Mutations in a minibinder against an ORF6N domain-containing protein

The site on this bacterial ORF6N domain-containing protein is chemically mixed. It is mostly helical, and its aliphatic and aromatic side chains lie among threonines, lysines and acidic residues. A binder has to cover the nonpolar surface without burying polar groups that lack a partner. Every structure and outcome described here is computed, and none rests on a binding measurement.

Target sequence: MENIQELIIELRGQKAILDSDVAKLYGVETKRINEAVKNNPDKFSKGYIFDLEKDEWDALKSKFSTSIKGGKVKLPTAFTEKGLYMLATILKSSLATQTTIAIIETFL

Starting binder, 89 residues: SMTLMELYNELAKEAREYVKENGKPDAKEFFKKVKDKVKALSQFYVFLLAFMNVYIELGGDDDDDFVSELMGMSDEEMIEFMYEIKKNQ

Co-folded model of the target and the binder:
Amino acid sequence: MENIQELIIELRGQKAILDSDVAKLYGVETKRINEAVKNNPDKFSKGYIFDLEKDEWDALKSKFSTSIKGGKVKLPTAFTEKGLYMLATILKSSLATQTTIAIIETFL
Amino acid sequence: SMTLMELYNELAKEAREYVKENGKPDAKEFFKKVKDKVKALSQFYVFLLAFMNVYIELGGDDDDDFVSELMGMSDEEMIEFMYEIKKNQ
């Protein structure tokens, strides 16, 4: 398993993990993660997710040793600890739950 | 001390016993039985996930949205909820 600590970012004073990294750890497509949010807007209140601004995304890209391949039209979403618990609640799978707990262990 | 994964496994075991004994599960009543193991917000979230997954595993009815409602509370509301249960003992 990849080192989860390396996937944790600091965003707006909070620890978070990008939607694509969550999807990779869950073994699903990023689309599946983003559909869960889109279909449950009332459950992802302020402080659950961040839609990255361009300058935030550009700053993160400058920190990585390799550039991200391909141009993306849409900016990433990042999940906080509370957002990850809510996501696991929506996905209702043992794998998503165990993966979320492992990620949160790393946040702490 | 117990990791969050160890706590999850312990709470899931106790939730299975609770659901089998009580037929119709009640997350709030189950929380009262295990509240001594839940002292921080991260542990409360682990409790909610354990109860939800066990309830679904055992063929639970979708009528009980209590876990979803609790998961949607603010941190302050969750802390107040845990405090109220402790105070009323």
């Amino acid at each position: 398993m990849e080192n989860i600590q390396e996937l944790i970012i600091e965003l707006r004073g909070q620890k978070a993990i990008l939607d694509s990294d969550v999807a990779k750890l869950y073994g699903v497509e990023t689309k599946r993660i983003n559909e869960a949010v889109k279909n449950n807007p009332d459950k992802f209140s302020k402080g659950y997710i961040f839609d990255l601004e361009k300058d935030e995304w550009d700053a993160l890209k400058s920190k990585f040793s390799t550039s991200i391949k391909g141009g993306k039209v849409k900016l990433p979403t990042a999940f906080t600890e509370k957002g990850l618990y809510m996501l696991a609640t929506i996905l209702k799978s043992s794998l998503a739950t165990q993966t979320t707990i492992a990620i949160i262990e790393t946040f702490l | 001390s117990m990791t969050l994964m160890e706590l999850y496994n312990e709470l899931a075991k106790e939730a299975r016993e609770y659901v089998k004994e009580n037929g119709k599960p009640d997350a709030k009543e189950f929380f009262k039985k295990v509240k001594d193991k839940v002292k921080a917000l991260s542990q409360f979230y682990v409790f909610l996930l354990a109860f939800m997954n066990v309830y679904i595993e055992l063929g639970g009815d979708d009528d009980d949205d209590f876990v979803s409602e609790l998961m949607g509370m603010s941190d302050e509301e969750m802390i107040e909820f845990m405090y109220e249960i402790k105070k009323n003992q």

In the starting model, binder L4, M5 and Y8 on helix 1 lie along the target stretch from T97 to L108. Binder Y45 and L49 on helix 3, and M71 on helix 4, gather around target Y85. Each round mutates the current lead, initially this design, and is compared with it.

Round 1. Checked in silico, Y8V, L49I and M78S look like a large downgrade. In the current lead, binder Y8 rests on target T97 and I101, binder L49 touches target Y85 and T97, and position 78 has no steady contact. The variant cannot be placed reliably on the target. Shrinking one contact residue and reshaping another may spoil the fit.

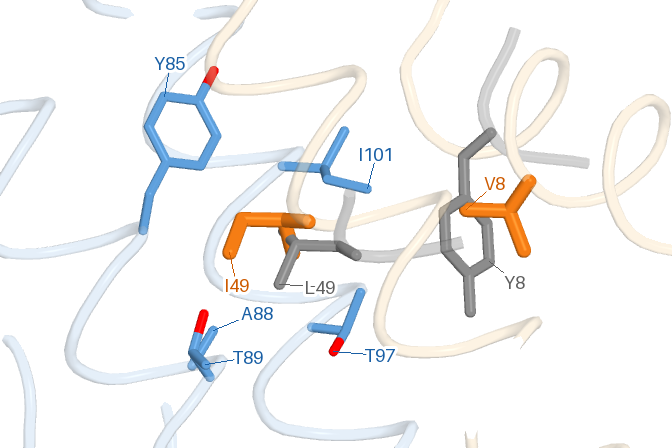
L49I and Y8V, overlaid on the earlier pose near target Y85, T97 and I101, with old side chains gray, new ones orange and target residues blue. Only one of the repeated predictions is pictured each time, with dashes for its possible hydrogen bonds; the text follows the consensus of the predictions, so the two can differ.

Round 2. The binder is altered by T3Y and M52R, and its predicted grip loosens. Binder position 3 only grazes target E105 either way. Binder M52 merely brushes target T89, whereas R52 lies against it and hydrogen-bonds to its backbone. The contacts do not explain the decline, although the cost of stripping water from arginine may contribute.

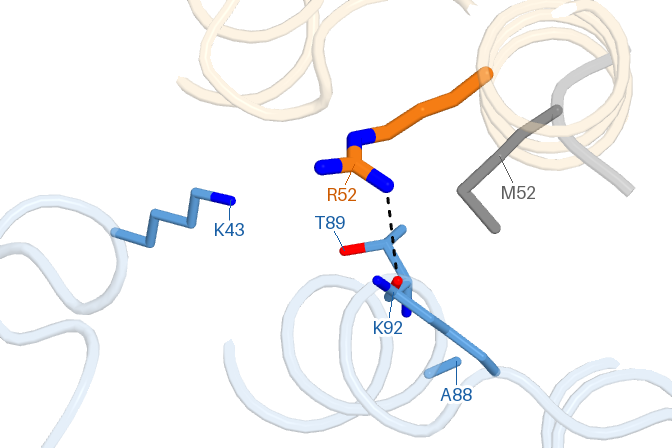
M52R beside target A88, T89 and K92.

Round 3. With L4I, Y8L and I56V, the binder is predicted to bind much less readily. Binder L4 had covered target I104, E105 and L108, with a backbone hydrogen bond to E105, while position 56 had no steady partner. No dependable binding mode remains. All three replacements are nonpolar, which suggests that hydrophobicity alone cannot stand in for size and shape.

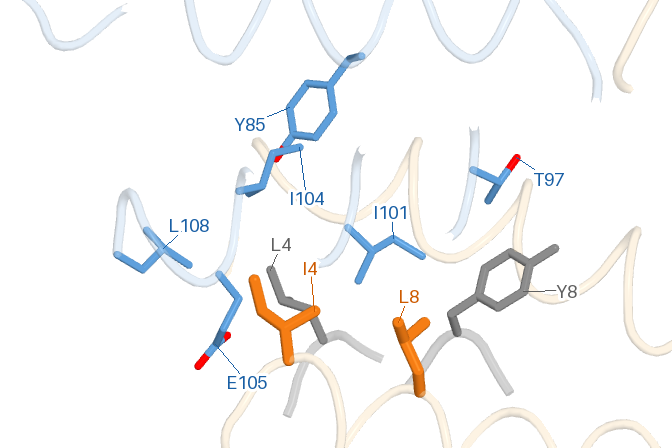
L4I and Y8L near target T97, I101, I104 and L108.

Round 4. The L4E, S68P variant's modelled grip is far looser than before, and its position on the target is uncertain. Glutamate at binder position 4 would face nonpolar target I104 and L108 and the like charge of E105. Binder S68 only skims target K43, but proline there could disrupt helix 4. Either mutation could be responsible.

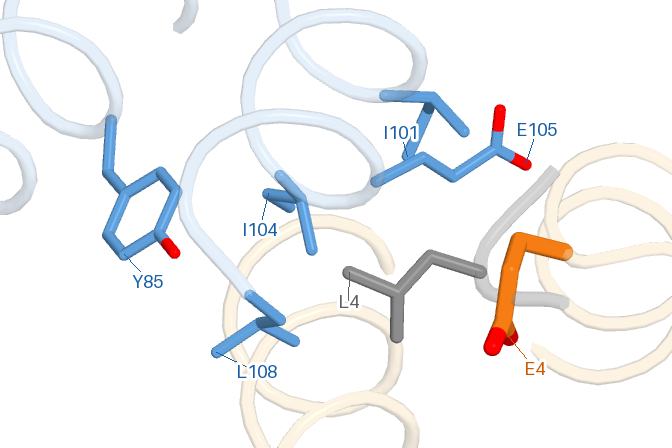
L4E near target I104, E105 and L108.

Round 5. In silico, M5S, N53E and S68A amount to a large downgrade, with no settled placement. Serine is probably too short to cover target Q98 and I101 as binder M5 does. Glutamate replaces the binder N53 amide that hydrogen-bonds to target T97, and its side chain can accept such bonds but cannot donate them.

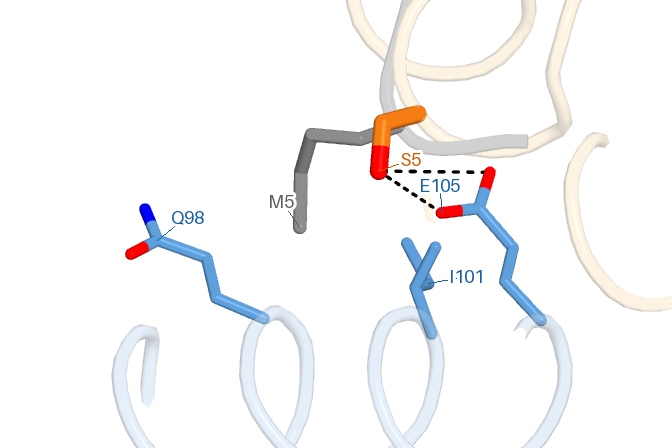
M5S near target Q98, I101 and E105.

Round 6. N53E and D75E alter the binder, and its computed grip weakens sharply. The complex is again poorly defined. Binder D75 forms a salt bridge with target K82 in the current lead, and glutamate keeps that charge on a longer arm. N53E is common to this round and the previous one, making it a suspect, though it is not tested alone.

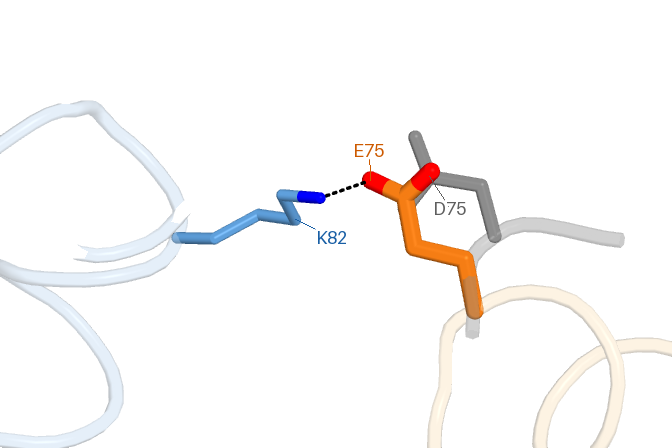
D75E beside target K82.

Round 7. Carrying S42I and S68E, the binder is expected to bind far less readily. Binder S42 sits at the edge of target E81, Y85, I104 and L108, and S68 at the edge of target K43. Isoleucine might have filled the first space and glutamate paired with the lysine, yet no trustworthy pose emerges. Crowding at position 42 is one possible cause.

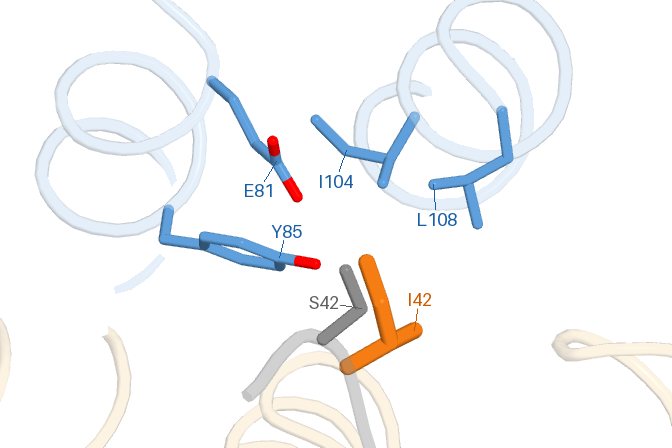
S42I among target E81, Y85, I104 and L108.

Round 8. The Y8N, I56M variant's predicted grip is looser than before, and its docking is unresolved. Asparagine takes away the binder ring that covers target T97 and I101, whereas position 56 had no lasting contact to lose. The ring is the likelier loss, consistent with rounds 1 and 3.

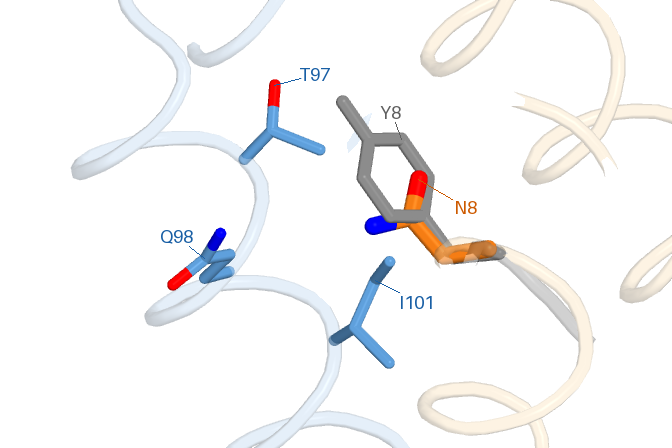
Y8N near target T97, Q98 and I101.

Round 9. Checked computationally, L4R, Y8H and L49E look like a severe downgrade. The variant has no reliable pose. Charges replace the binder leucines facing target I104 and L108 and target Y85 and T97, and a smaller, more polar ring replaces the one over target I101. Burying these groups is probably costly.

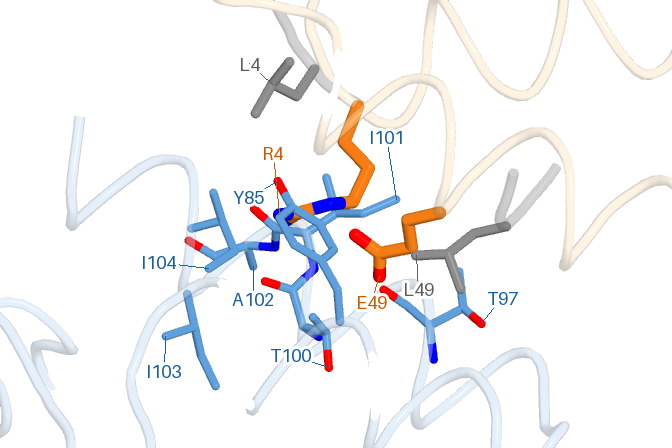
L4R and L49E, overlaid on the earlier pose near target Y85, T97, I101 and I104.

Round 10. The binder is altered by Y45F, M71L and M78F, and its modelled grip slackens. The pose shifts, and binder F45 leaves target K82 to lie against Y85, A88, T89 and I104. Binder L71 loses the methionine's contacts with target Y48, Y85 and M86, F78 finds no steady partner, and the salt bridge from binder D75 to target K82 breaks. These losses seem to outweigh the gains, which include a backbone hydrogen bond between binder D62 and target K92.

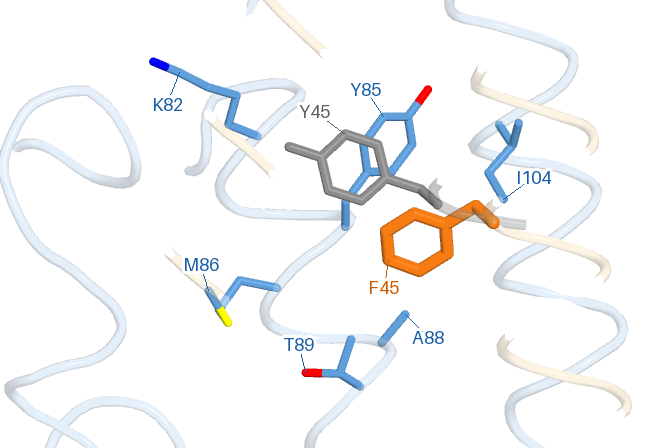
Y45F near target K82, Y85, A88, T89 and I104.

Round 11. With S42T, Y45K and L49F, the binder is predicted to bind much more readily, and this variant becomes the current lead. In a shifted pose, binder F49 spreads over target Y85, A88, T97, T100 and I101, apparently filling a pocket that leucine only partly covered. Binder K45 lays its chain along target I104 and forms a salt bridge with E81, while binder T42 meets target L108. Binder V46 gains target I101 and I104, and binder L48 gains target K82. The hydrogen bonds from binder L4, N53 and M71 to target E105, T97 and Y48, respectively, are lost, so the new packing and charge pair probably more than compensate. No single mutation can take the credit.

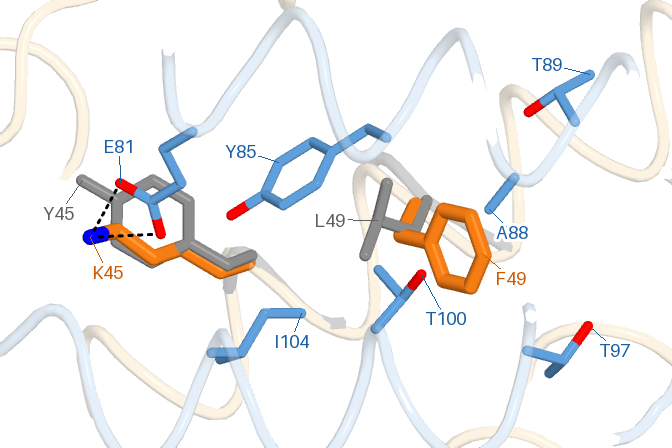
L49F and Y45K near target E81, Y85, A88, T97 and I104, with the old binder overlaid on the new pose.

Round 12. The V19I, D62P, M71Q variant's computed grip is much looser than before. Binder position 19 has no steady target contact. P62 gives up the aspartate's salt bridge to target K43, although binder D63 takes it over. Binder Q71 keeps a backbone hydrogen bond to target K82 and touches M86, but loses the methionine's packing against target Y48, K82 and Y85. Binder L48 also leaves target K82 and Y85, so the packing in this region appears to suffer.

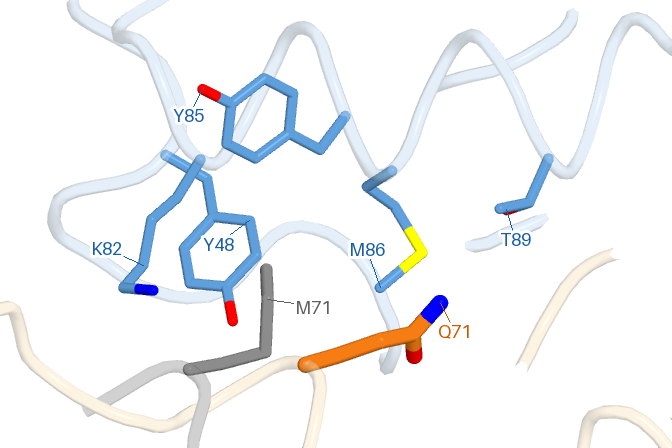
M71Q among target Y48, K82, Y85 and M86.

Round 13. In silico, I56F, D62P and M71Q look like a downgrade. Binder F56 extends the isoleucine's contact with target T89 to M86, and P62 rests on target D42 and K43 without a salt bridge. Binder Q71 retains target Y48 and the backbone bond to K82, but not Y85. A polar amide may be a poor substitute for methionine beside that ring.

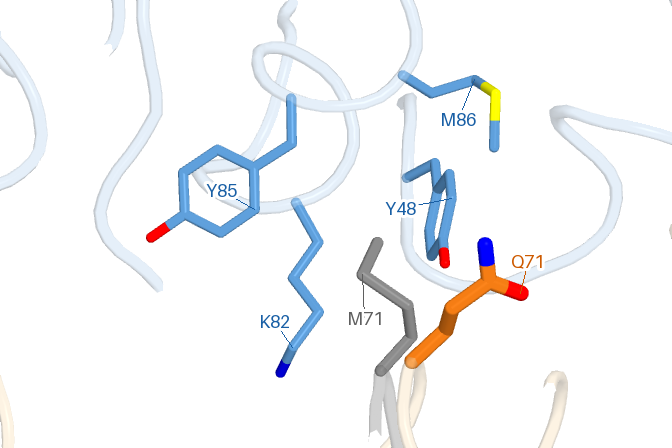
M71Q near target Y48, K82, Y85 and M86.

Round 14. M52F, N53R and D62G alter the binder, and its predicted grip loosens greatly. Binder F52 touches target Y85 and M86, as methionine does. Binder R53 adds hydrogen bonds to target T97 and the A88 backbone, but G62 loses target K43 entirely and binder M71 parts from target Y48. As in round 2, new arginine hydrogen bonds do not ensure a gain. Glycine may also make the loop too mobile.

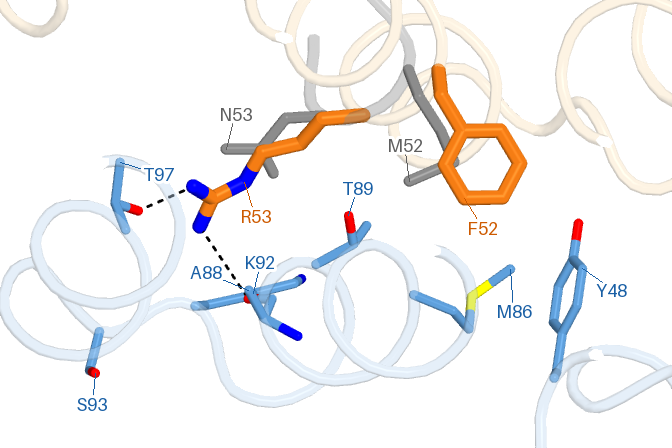
M52F and N53R near target M86, A88, T89 and T97.

Round 15. Carrying Y8F, K45Y and L48K, the binder is expected to bind far less readily, and it cannot be docked with confidence. Restoring tyrosine at binder position 45 removes the salt bridge to target E81. Lysine at binder position 48 would bring a like charge toward target K82, and Y8F deletes a hydroxyl. The charge changes are the more plausible causes.

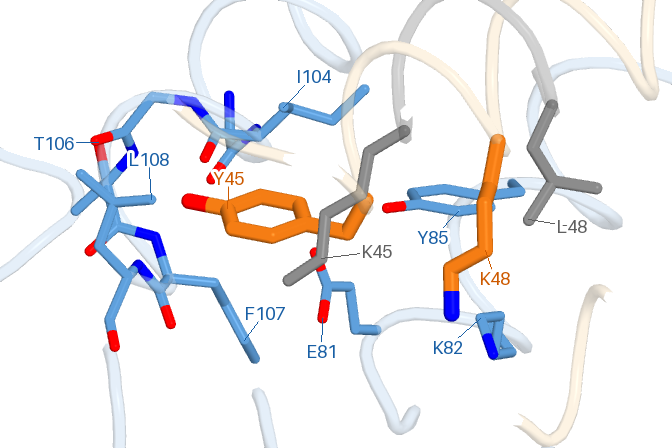
K45Y and L48K, overlaid on the earlier pose near target E81, K82, Y85 and I104.

Round 16. The D62P, M71Q variant's modelled grip is far looser than before. Binder P62 only grazes target K43. Binder Q71 touches target M86 and hydrogen-bonds to T89 and, through a backbone group, to Y48, but no longer packs against K82 or Y85. The loss in round 12 therefore does not require V19I. Round 13 differs only by I56F and fares less badly, suggesting that this ring helps.

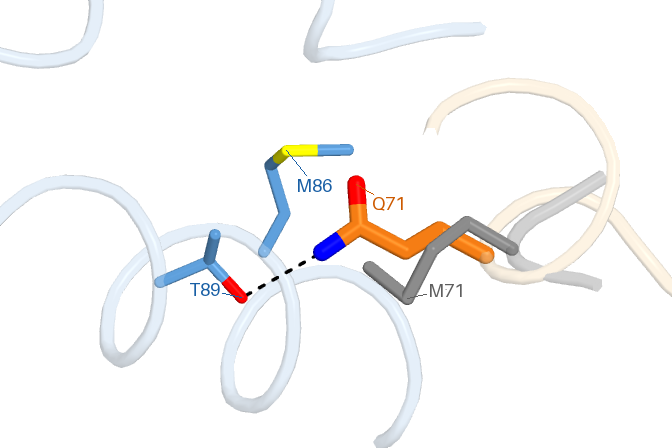
M71Q beside target M86 and T89, with the old binder overlaid on the new pose.

Round 17. Checked in silico, I56V, D62E and D63Q make little difference, and the current lead stands. Binder V56 still touches target T89, E62 preserves the salt bridge to target K43 and reaches M86, and Q63 stays peripheral. Binder L48 loses target K82 and Y85 without a net penalty, so those contacts are unlikely to account alone for earlier declines.

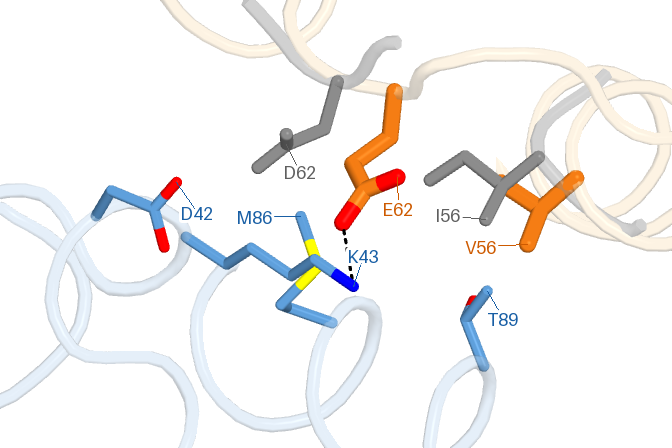
D62E and I56V near target D42, K43, M86 and T89.

Round 18. The binder is altered by I56F and D62P, and its predicted grip tightens, making this variant the current lead. Binder F56 spans target K43, M86 and T89, where isoleucine reaches only T89. Binder P62 lies against target D42 and K43, and binder N53 settles onto target T89. The wider packing appears to repay the lost salt bridge, although the proline's own contribution is unknown. Round 13 differs only by M71Q, which isolates that mutation as unfavorable in this background.

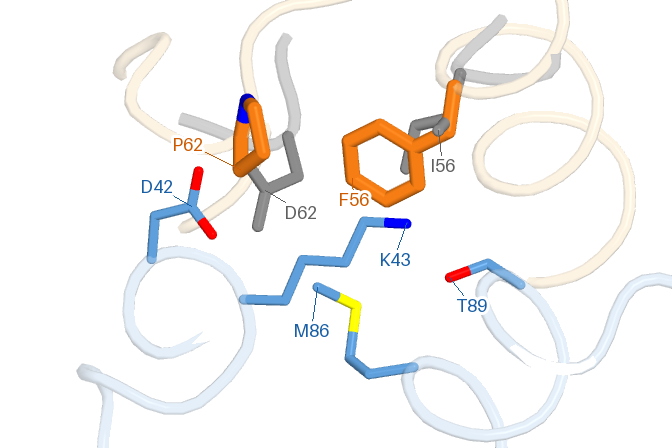
I56F and D62P near target D42, K43, M86 and T89.

Round 19. With L48A, D61N and M71E, the binder is predicted to bind much less readily. Binder A48 gives up a marginal contact with target K82, and position 61 has no steady partner. Binder E71 touches and hydrogen-bonds to target Y48 but abandons K82, Y85 and M86, while binder F56 and P62 both lose target K43. Removing the methionine is the likeliest cause, in line with the other replacements there.

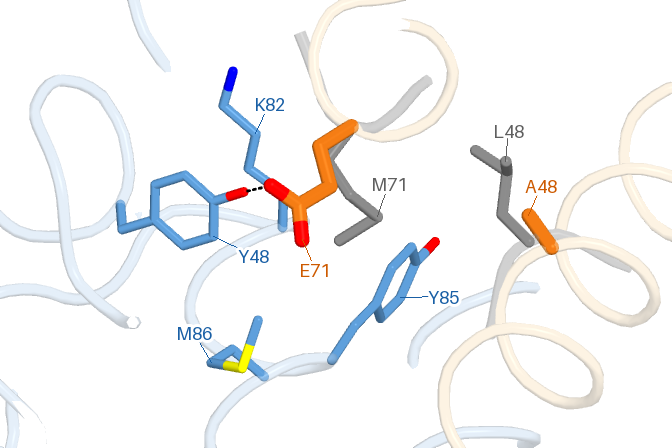
M71E and L48A near target Y48, K82, Y85 and M86.

The best design overall is that of round 18, which carries S42T, Y45K, L49F, I56F and D62P. It is predicted to bind far better than the start, with a confidently modelled interface.

Final binder: SMTLMELYNELAKEAREYVKENGKPDAKEFFKKVKDKVKALTQFKVFLFAFMNVYFELGGDPDDDFVSELMGMSDEEMIEFMYEIKKNQ

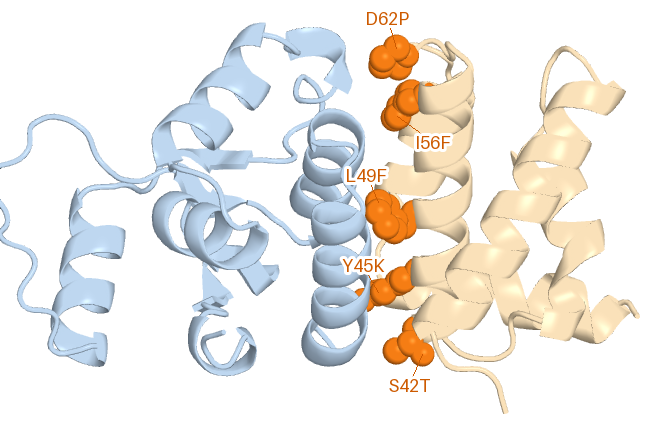
The whole final complex, with the target pale blue, the binder pale orange and side chains that differ from the start as orange spheres.

For this target, the predictions favor broad nonpolar packing with a charge pair at its edge. On binder helix 3, they favor phenylalanine at 49 for the pocket between target Y85 and I101, and another at 56 over target M86 and T89. Alongside these are lysine at 45 for target E81, valine at 46 for target I101 and I104, and a compact threonine at 42 for target L108. The mutations at 42, 45 and 49 are supported as a group.

Binder position 71 is best left as methionine, whose flexible nonpolar chain fits among target Y48, K82, Y85 and M86. Every variant with leucine, glutamine or glutamate there fares worse. Binder L4, M5 and Y8 are likewise worth keeping over the target surface from T97 to E105, although none is mutated alone. Binder position 62, facing target K43, accommodates an acid or, together with F56, a proline.

The predictions discourage charged or small polar residues on the nonpolar contacts, and giving up packing for extra hydrogen bonds. Binder D75 ends up close to the like charge of target E81, a possible liability that is untested in the final pose.